Side-chain swaps in a minibinder against a SnoaL-like protein

A tyrosine on one strand of the target, a bacterial SnoaL-like domain-containing protein, meets two helices of an 86-residue minibinder. Around it lies a mix of nonpolar and charged side chains.

Target sequence: MTTQQTRSVQDFITGFRNRDTDAALAAVADDVAVTVYPLQLADTGRSVIATVLDDLARAFPDLLLTVRSVLELGPVVVAEIKIEGTQAADYVGVINQEKHLDVDSAWRFTVTGEQITAIDVYWCQNQLYRRLAVKRTDHVAIV

Starting binder: SEILEAFAQNGKTPEQAAMLAILLLAPPGADTDEMEERLRALSAEEIAERAQAFLREHGLEDPDELSDEQRRELSRQLIEAGRAKQ

Backbone model:
Amino acid sequence: MTTQQTRSVQDFITGFRNRDTDAALAAVADDVAVTVYPLQLADTGRSVIATVLDDLARAFPDLLLTVRSVLELGPVVVAEIKIEGTQAADYVGVINQEKHLDVDSAWRFTVTGEQITAIDVYWCQNQLYRRLAVKRTDHVAIV
Amino acid sequence: SEILEAFAQNGKTPEQAAMLAILLLAPPGADTDEMEERLRALSAEEIAERAQAFLREHGLEDPDELSDEQRRELSRQLIEAGRAKQ
């Protein structure tokens, strides 16, 4: 896909993949609306998405992003991105046990003109917990 | 809806279909764990059919036009359909 919407999204993903947050944000509006469902995050501003990207890169220094599909429909671009990496720091309350992450994620970008004005992200948090060996023994032992 | 048709035409696993449906259809503050669990029981085609029917019932063509209340109702219907298959 070679439309302007796809190019803006490609620039974001390329910056993200290269751990170059400034480059990723170049196509992002100042007041971008960010929703990250598994983190229960809904807020506005480039700094919100910058923190999402930086936290991933910090926790997974070998972060590997594989774009499996990109679908453009009007002002909306949906990308399926596989996220892989070896945990090297605590991540969103998940204690570092040096486990390997391998989860599918979905990213919805809304593009107005040449700028991304909304980013919505989902992955299965239970799959993430399983990959990073979050123990269900943090439930109270009822026996 | 063109985005729902494209969603349904890709050979997606149940997990991928549920994930994309959440992005397209879920209301703010949704219990996405419940949605993901129940929507895995539905095919992408069935999710798209139900969402398209809901859009037509409300005179809409695109999921982005759904109000928060409509998203809650559609999500409830999809969760119920998934439960019925499980």
């Amino acid at each position: 896909m070679t439309t302007q919407q796809t190019r803006s999204v490609q620039d974001f993903i390329t910056g993200f993949r290269n751990r170059d947050t400034d480059a990723a944000l170049a196509a992002v509006a100042d007041d971008v609306a960010v929703t990250v469902y598994p983190l229960q995050l809904a807020d506005t501003g480039r700094s919100v998405i910058a923190t999402v990207l930086d936290d991933l890169a910090r926790a997974f220094p070998d972060l590997l992003l594989t774009v499996r599909s990109v679908l453009e429909l009007g002002p909306v671009v949906v990308a399926e991105i596989k996220i892989e990496g070896t945990q090297a720091a605590d991540y969103v309350g998940v204690i570092n046990q040096e486990k390997h992450l391998d989860v599918d994620s979905a990213w919805r970008f809304t593009v107005t003109g040449e700028q991304i004005t909304a980013i919505d992200v989902y992955w299965c948090q239970n799959q993430l917990y399983r990959r990073l060996a979050v123990k269900r023994t943090d439930h109270v032992a009822i026996v | 809806s063109e985005i729902l048709e494209a969603f349904a035409q890709n050979g997606k696993t149940p997990e991928q279909a549920a994930m994309l449906a959440i992005l397209l259809l879920a209301p703010p503050g949704a219990d996405t764990d419940e949605m993901e669990e129940r929507l895995r029981a539905l095919s992408a085609e069935e999710i798209a059919e139900r969402a398209q029917a809901f859009l037509r019932e409300h005179g809409l063509e695109d999921p982005d036009e759904l109000s928060d209340e409509q998203r809650r109702e559609l999500s409830r219907q999809l969760i119920e359909a998934g439960r019925a298959k499980q």

All structures and binding effects here are computed, not measured. Swaps always name binder residues, and each design is compared with the current lead, initially the starting binder.

1. Q: Binder Met19, in helix 2, rests on target Asp104, Ser105 and Tyr122. What does Met19Arg do? A: Computed binding holds level, and the swap is not kept. Arginine retains only the tyrosine contact, though a new hydrogen bond from binder Gln16 to target Glu80 may compensate.

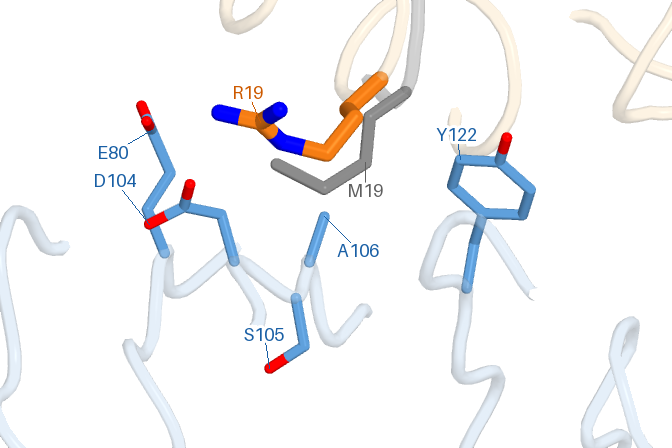
Met19Arg near target Asp104, Ser105 and Tyr122, with the old side chain gray, the new one orange and target residues blue. In every panel, a dashed line is a polar contact in that particular model; the description keeps to bonds found in a majority of the models.

2. Q: Binder Ile22, also in helix 2, touches target Tyr122. How does Ile22Trp fare? A: It is expected to be a far weaker binder. No reliable complex emerges, perhaps because the bulky indole cannot fit against the tyrosine.

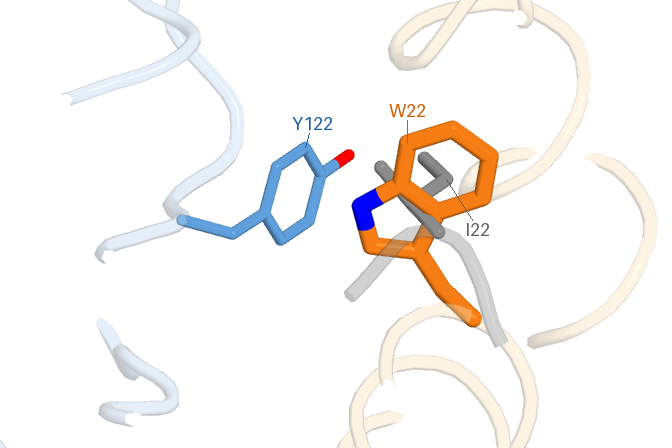
Ile22Trp beside target Tyr122.

3. Q: Binder Phe7 has no steady partner, Leu20 meets target Glu80, Leu23 nestles among target Tyr37, Ala106, Trp107 and Asp120 to Tyr122, and binder Thr32 touches both those tyrosines. What follows from Phe7Tyr, Leu20Trp, Leu23Tyr and Thr32Glu together? A: Computed binding goes down sharply, leaving no dependable pose. Crowding at position 23 is plausible, but no swap is isolated.

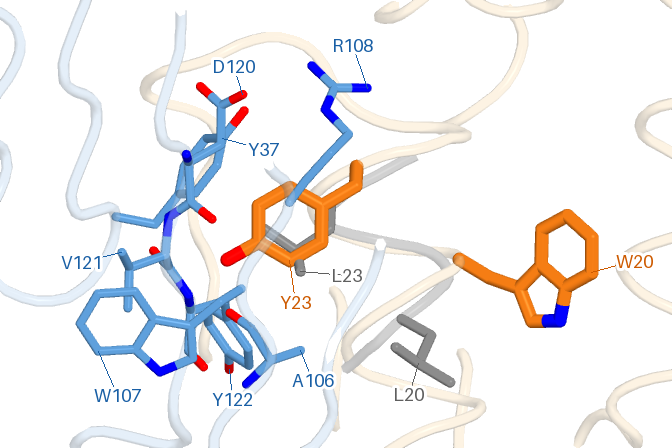
Leu23Tyr and Leu20Trp laid onto the earlier pose, with target Tyr37, Ala106 and Tyr122.

4. Q: What if Met19Lys replaces the methionine lying on target Asp104, Ser105 and Tyr122? A: The design ties by the score, so the current lead stays. Lysine still reaches the aspartate and tyrosine, suggesting that several long, flexible side chains serve here.

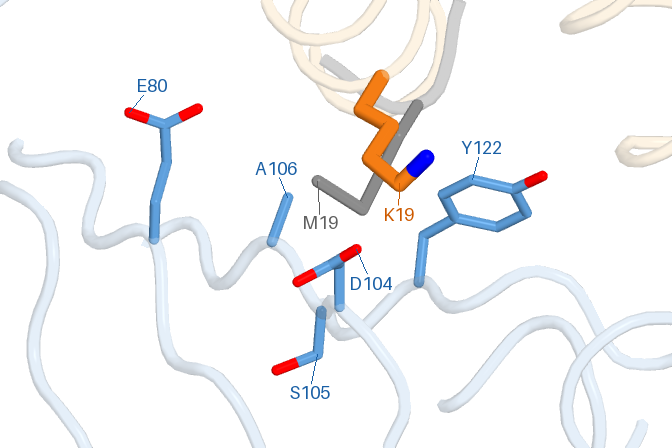
Met19Lys near target Asp104, Ser105 and Tyr122.

5. Q: Binder Phe7, in helix 1, makes no lasting target contact. Does Phe7Ile matter? A: Computed binding hardly moves, and phenylalanine stays. Isoleucine finds no partner either, which probably explains the tie.

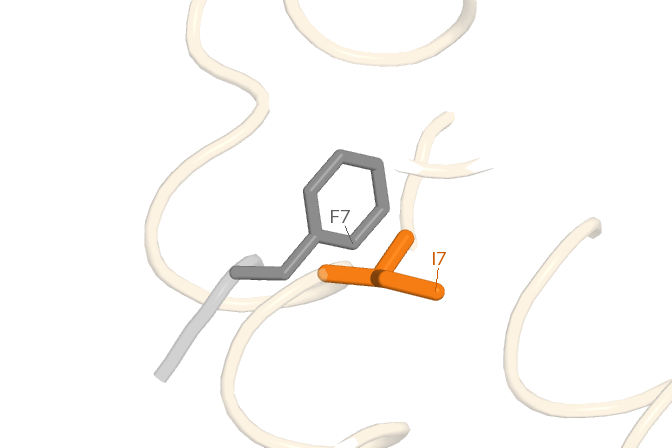
Phe7Ile, with no target residue close enough to draw.

6. Q: Binder Leu23, in helix 2, occupies the pocket by target Tyr37 and Ala106, and its backbone hydrogen-bonds to target Arg108. What comes of Leu23Arg? A: It is far inferior by the score. The binder has no convincing placement, likely because a charge is forced into largely nonpolar surroundings near another arginine.

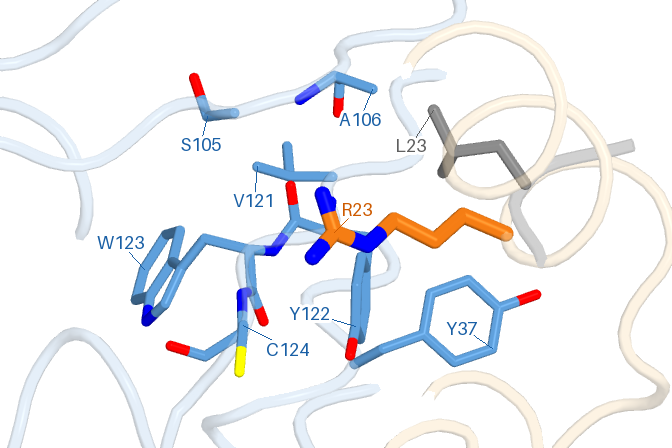
Leu23Arg laid onto the earlier pose, among target Tyr37, Ala106 and Tyr122.

7. Q: In that same pocket, how does Leu23Met compare? A: It is expected to be a much stronger binder and becomes the current lead. Methionine keeps the backbone bond, touches target Tyr37 and Ala106, and reaches target Val78 while giving up other contacts. Its flexible, uncharged chain may fit more easily, though the contacts alone do not explain so large a gain.

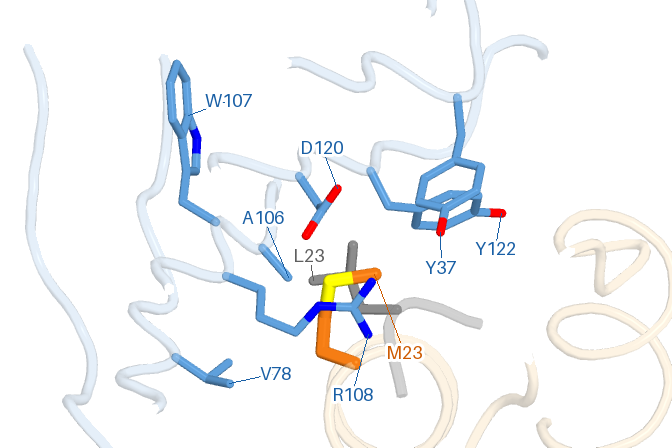
Leu23Met among target Tyr37, Val78, Ala106 and Arg108.

8. Q: Binder Ile3 lies along target Leu71 to Leu73. Binder Met23 fills the pocket, Leu24 grazes target Leu71, Leu73 and Val78, and binder Asp64 touches target Leu73. What do Ile3Arg, Met23Asp, Leu24Trp and Asp64Trp do? A: Computed binding goes down steeply, and the pose becomes uncertain. Burying aspartate is a likely cost, but the other swaps may contribute.

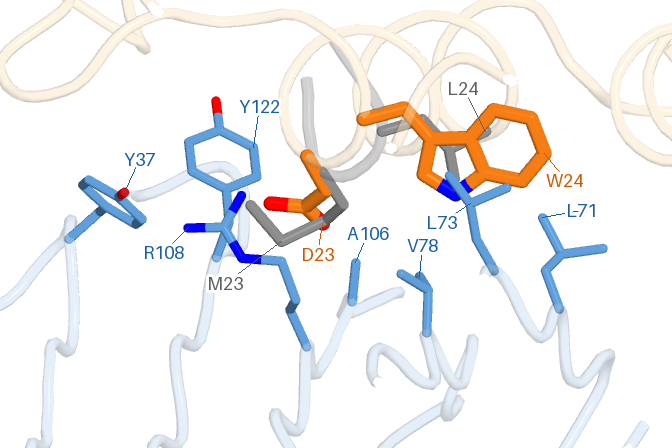
Met23Asp and Leu24Trp laid onto the earlier pose, near target Tyr37, Leu73 and Val78.

9. Q: Binder Glu36, in helix 3, leans on target Tyr122. What is the effect of Glu36Tyr? A: Far superior by the score, this design becomes the current lead. The new ring contacts target Tyr122 and Cys124, a surface that probably suits an aromatic group better than a carboxylate. Binder Asp33 and Gln16 also gain hydrogen bonds to target Tyr122 and Glu80, respectively.

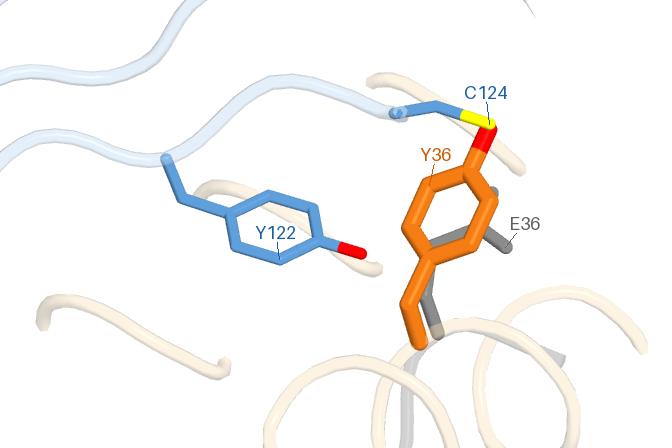
Glu36Tyr beside target Tyr122 and Cys124.

10. Q: Binder Gln16, in helix 2, hydrogen-bonds to target Glu80. How does Gln16Phe fare? A: A weaker binder is expected. The ring touches target Val78 and Glu80, but the pose shifts, binder Ile3 leaves target Leu71 and Leu73, and binder Lys12 loses its salt bridge to target Glu80. A nonpolar group beside that acid may disturb the fit.

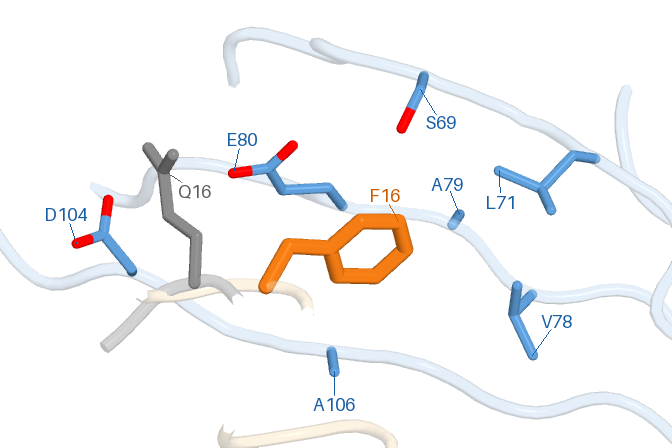
Gln16Phe near target Val78 and Glu80.

11. Q: Binder Ile3 and Asp64 both touch target Leu73, while binder Leu20 and Leu24 skim the area around target Val78. What happens with Ile3Tyr, Leu20Phe, Leu24Trp and Asp64Met? A: The result is far inferior by the score. Both new rings in helix 2 press against target Leu71 and Val78, so added contact is no guarantee of improvement. The contacts leave the loss unexplained.

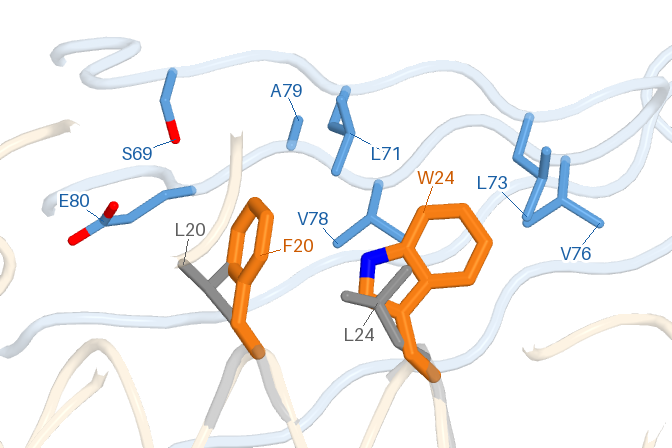
Leu24Trp and Leu20Phe by target Leu71, Leu73, Val76 and Val78.

12. Q: What does Gln16Met do to the glutamine's partnership with target Glu80? A: Computed binding goes down a long way. Methionine touches the acid without a hydrogen bond, the pose shifts, and the salt bridge from binder Lys12 is lost again. As with phenylalanine, this suggests that a polar residue seats the binder better.

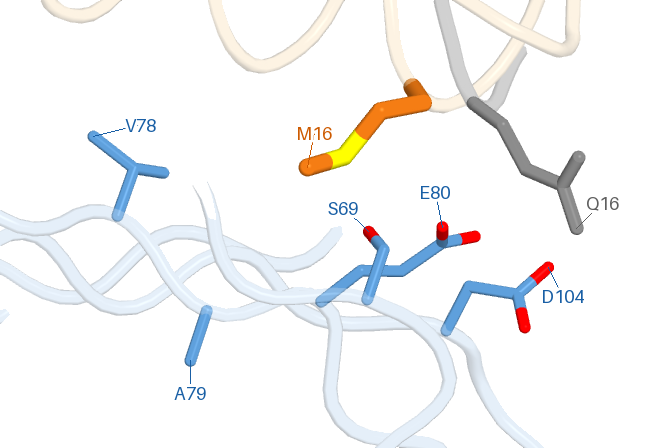
Gln16Met near target Val78 and Glu80.

13. Q: Binder Thr32, in helix 3, contacts target Tyr37 and Tyr122. What changes with Thr32Met? A: Expected binding is about the same, and threonine stays. Methionine meets the same two rings. Binder Gln16 loses its hydrogen bond at no evident cost, so that bond alone probably cannot explain the results at position 16.

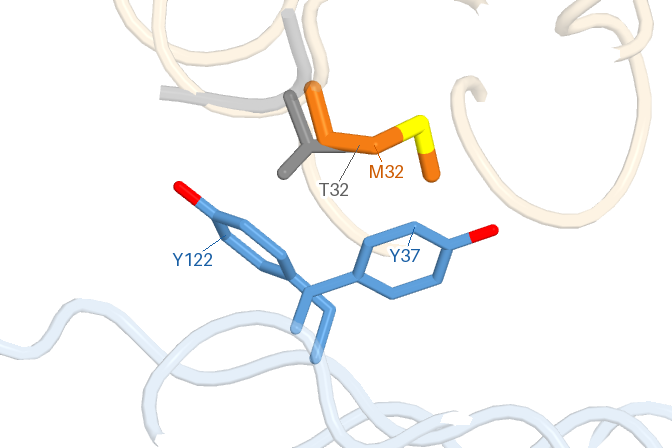
Thr32Met beside target Tyr37 and Tyr122.

14. Q: Binder Asn10 in helix 1 and Gly11 in the following loop lack steady partners, Leu20 brushes target Val78 and Glu80, and binder Met23 holds the pocket. How do Asn10Lys, Gly11Val, Leu20Ile and Met23Leu fare together? A: Computed binding goes up, and all four enter the current lead. In a shifted pose, binder Lys10 lies on target Leu71 and hydrogen-bonds to the backbone of target Glu72. The valine grazes target Leu71, the isoleucine meets target Val78, and the leucine regains target Trp107, Asp120 and Val121. Better seating of helix 1 may help, but no single swap earns the credit.

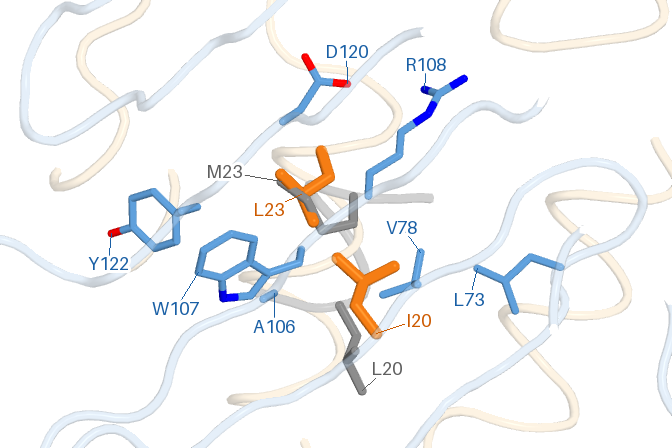
Met23Leu and Leu20Ile near target Val78, Ala106, Trp107 and Arg108.

15. Q: Binder Leu24, in helix 2, lightly touches target Leu73, Val76 and Arg108. What does Leu24Arg bring? A: The design is expected to be a much weaker binder. Arginine hydrogen-bonds to the backbone of target Leu73 and contacts target Val76, but helix 1 loses contacts. A positive charge on this nonpolar patch, near target Arg108, probably outweighs the new bond.

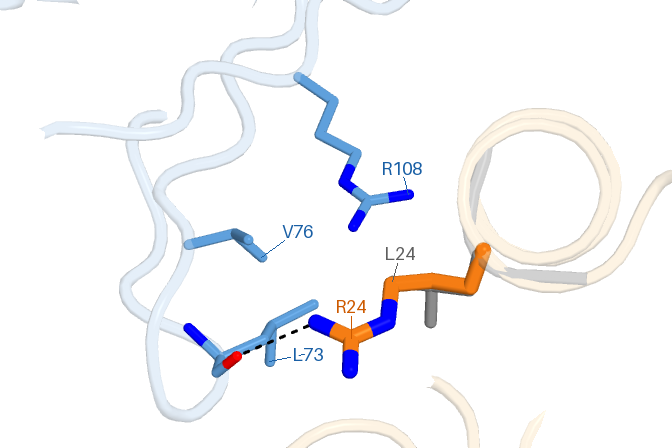
Leu24Arg among target Leu73, Val76 and Arg108.

16. Q: Binder Asp33, in helix 3, hydrogen-bonds to target Tyr122 and the backbone of target Gln125 and Asn126. How does Asp33Glu compare? A: The two are level by the score, so aspartate remains. Glutamate makes the same bonds, suggesting that the extra length is easily accommodated.

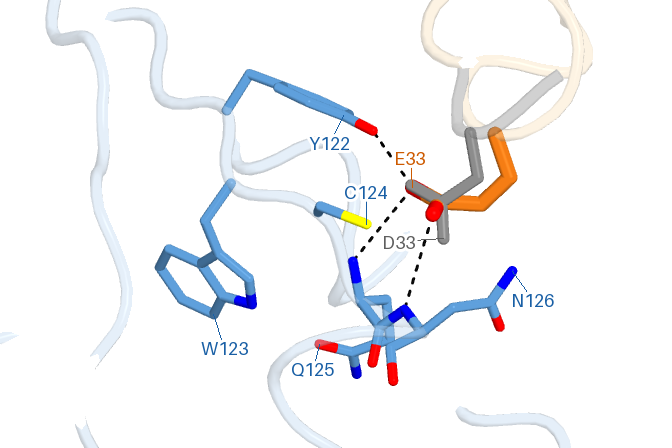
Asp33Glu beside target Tyr122, Gln125 and Asn126.

17. Q: Binder Leu23 fills the pocket with Leu24 at its edge, Tyr36 covers target Tyr122 and Cys124, and binder Glu37 just reaches that cysteine. What results from Leu23Val, Leu24Tyr, Tyr36Val and Glu37Phe? A: Computed binding goes down. The new tyrosine spreads over target Leu73, Val76, Val78 and Arg108, while the phenylalanine finds no steady partner. Binder Val23 loses target Tyr37 and Trp107, and binder Val36 loses target Cys124, so the shorter side chains may be responsible, though neither is tested alone.

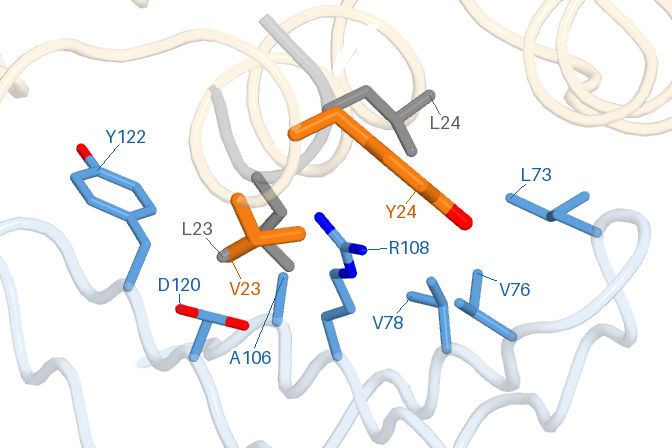
Leu23Val and Leu24Tyr near target Leu73, Val76, Ala106 and Arg108.

18. Q: Binder Glu2 touches target Gly74, binder Ala6 and Phe7 rest on target Leu73, and binder Asp64 forms a salt bridge with target Arg108. What do Glu2Arg, Ala6Lys, Phe7Asn and Asp64Asn do? A: By the score, the design is far inferior. Binder Arg2 and Lys6 make no lasting contact, Asn7 moves to target Leu71 and Glu72, and the salt bridge becomes a hydrogen bond. Looser helix 1 packing and the lost charge pair may both contribute.

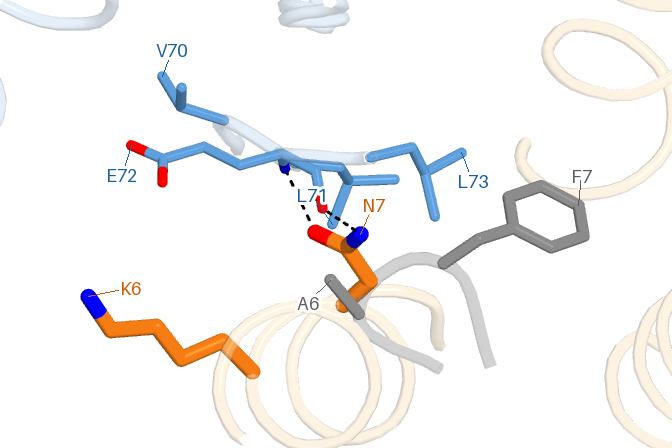
Phe7Asn and Ala6Lys near target Leu71, Glu72 and Leu73, with the old binder laid onto the new pose.

Design 14 ranks best overall and is expected to be a far stronger binder than the start. It differs by Asn10Lys, Gly11Val, Leu20Ile and Glu36Tyr, with position 23 back at leucine.

Final binder: SEILEAFAQKVKTPEQAAMIAILLLAPPGADTDEMYERLRALSAEEIAERAQAFLREHGLEDPDELSDEQRRELSRQLIEAGRAKQ

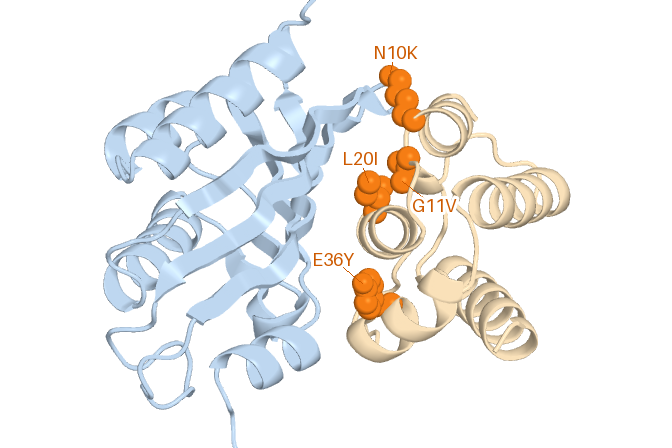
The final complex, with the target pale blue, the binder pale orange and side chains that differ from the start as orange spheres.

The predictions favor methionine or leucine at binder position 23, in the pocket by target Tyr37 and Ala106. Methionine wins the only direct comparison, although the best design carries leucine. Around target Tyr122 and Cys124, they favor tyrosine at binder position 36, alongside isoleucine at 22 and either acidic residue at 33. Binder positions 19 and 32 tolerate the long, flexible replacements tried singly.

Elsewhere, the predictions favor polar glutamine at binder position 16, facing target Glu80. The best design also lays helix 1, including binder Ile3, Ala6, Phe7 and Lys10, along target Leu71 to Val76, sets binder Ile20 on target Val78, and pairs binder Asp64 with target Arg108. On the binder, the predictions argue against arginine at 23 or 24, tryptophan at 22 and nonpolar residues at 16. Aromatic rings at 20 and 24 also warrant caution, though that evidence comes only from combined swaps.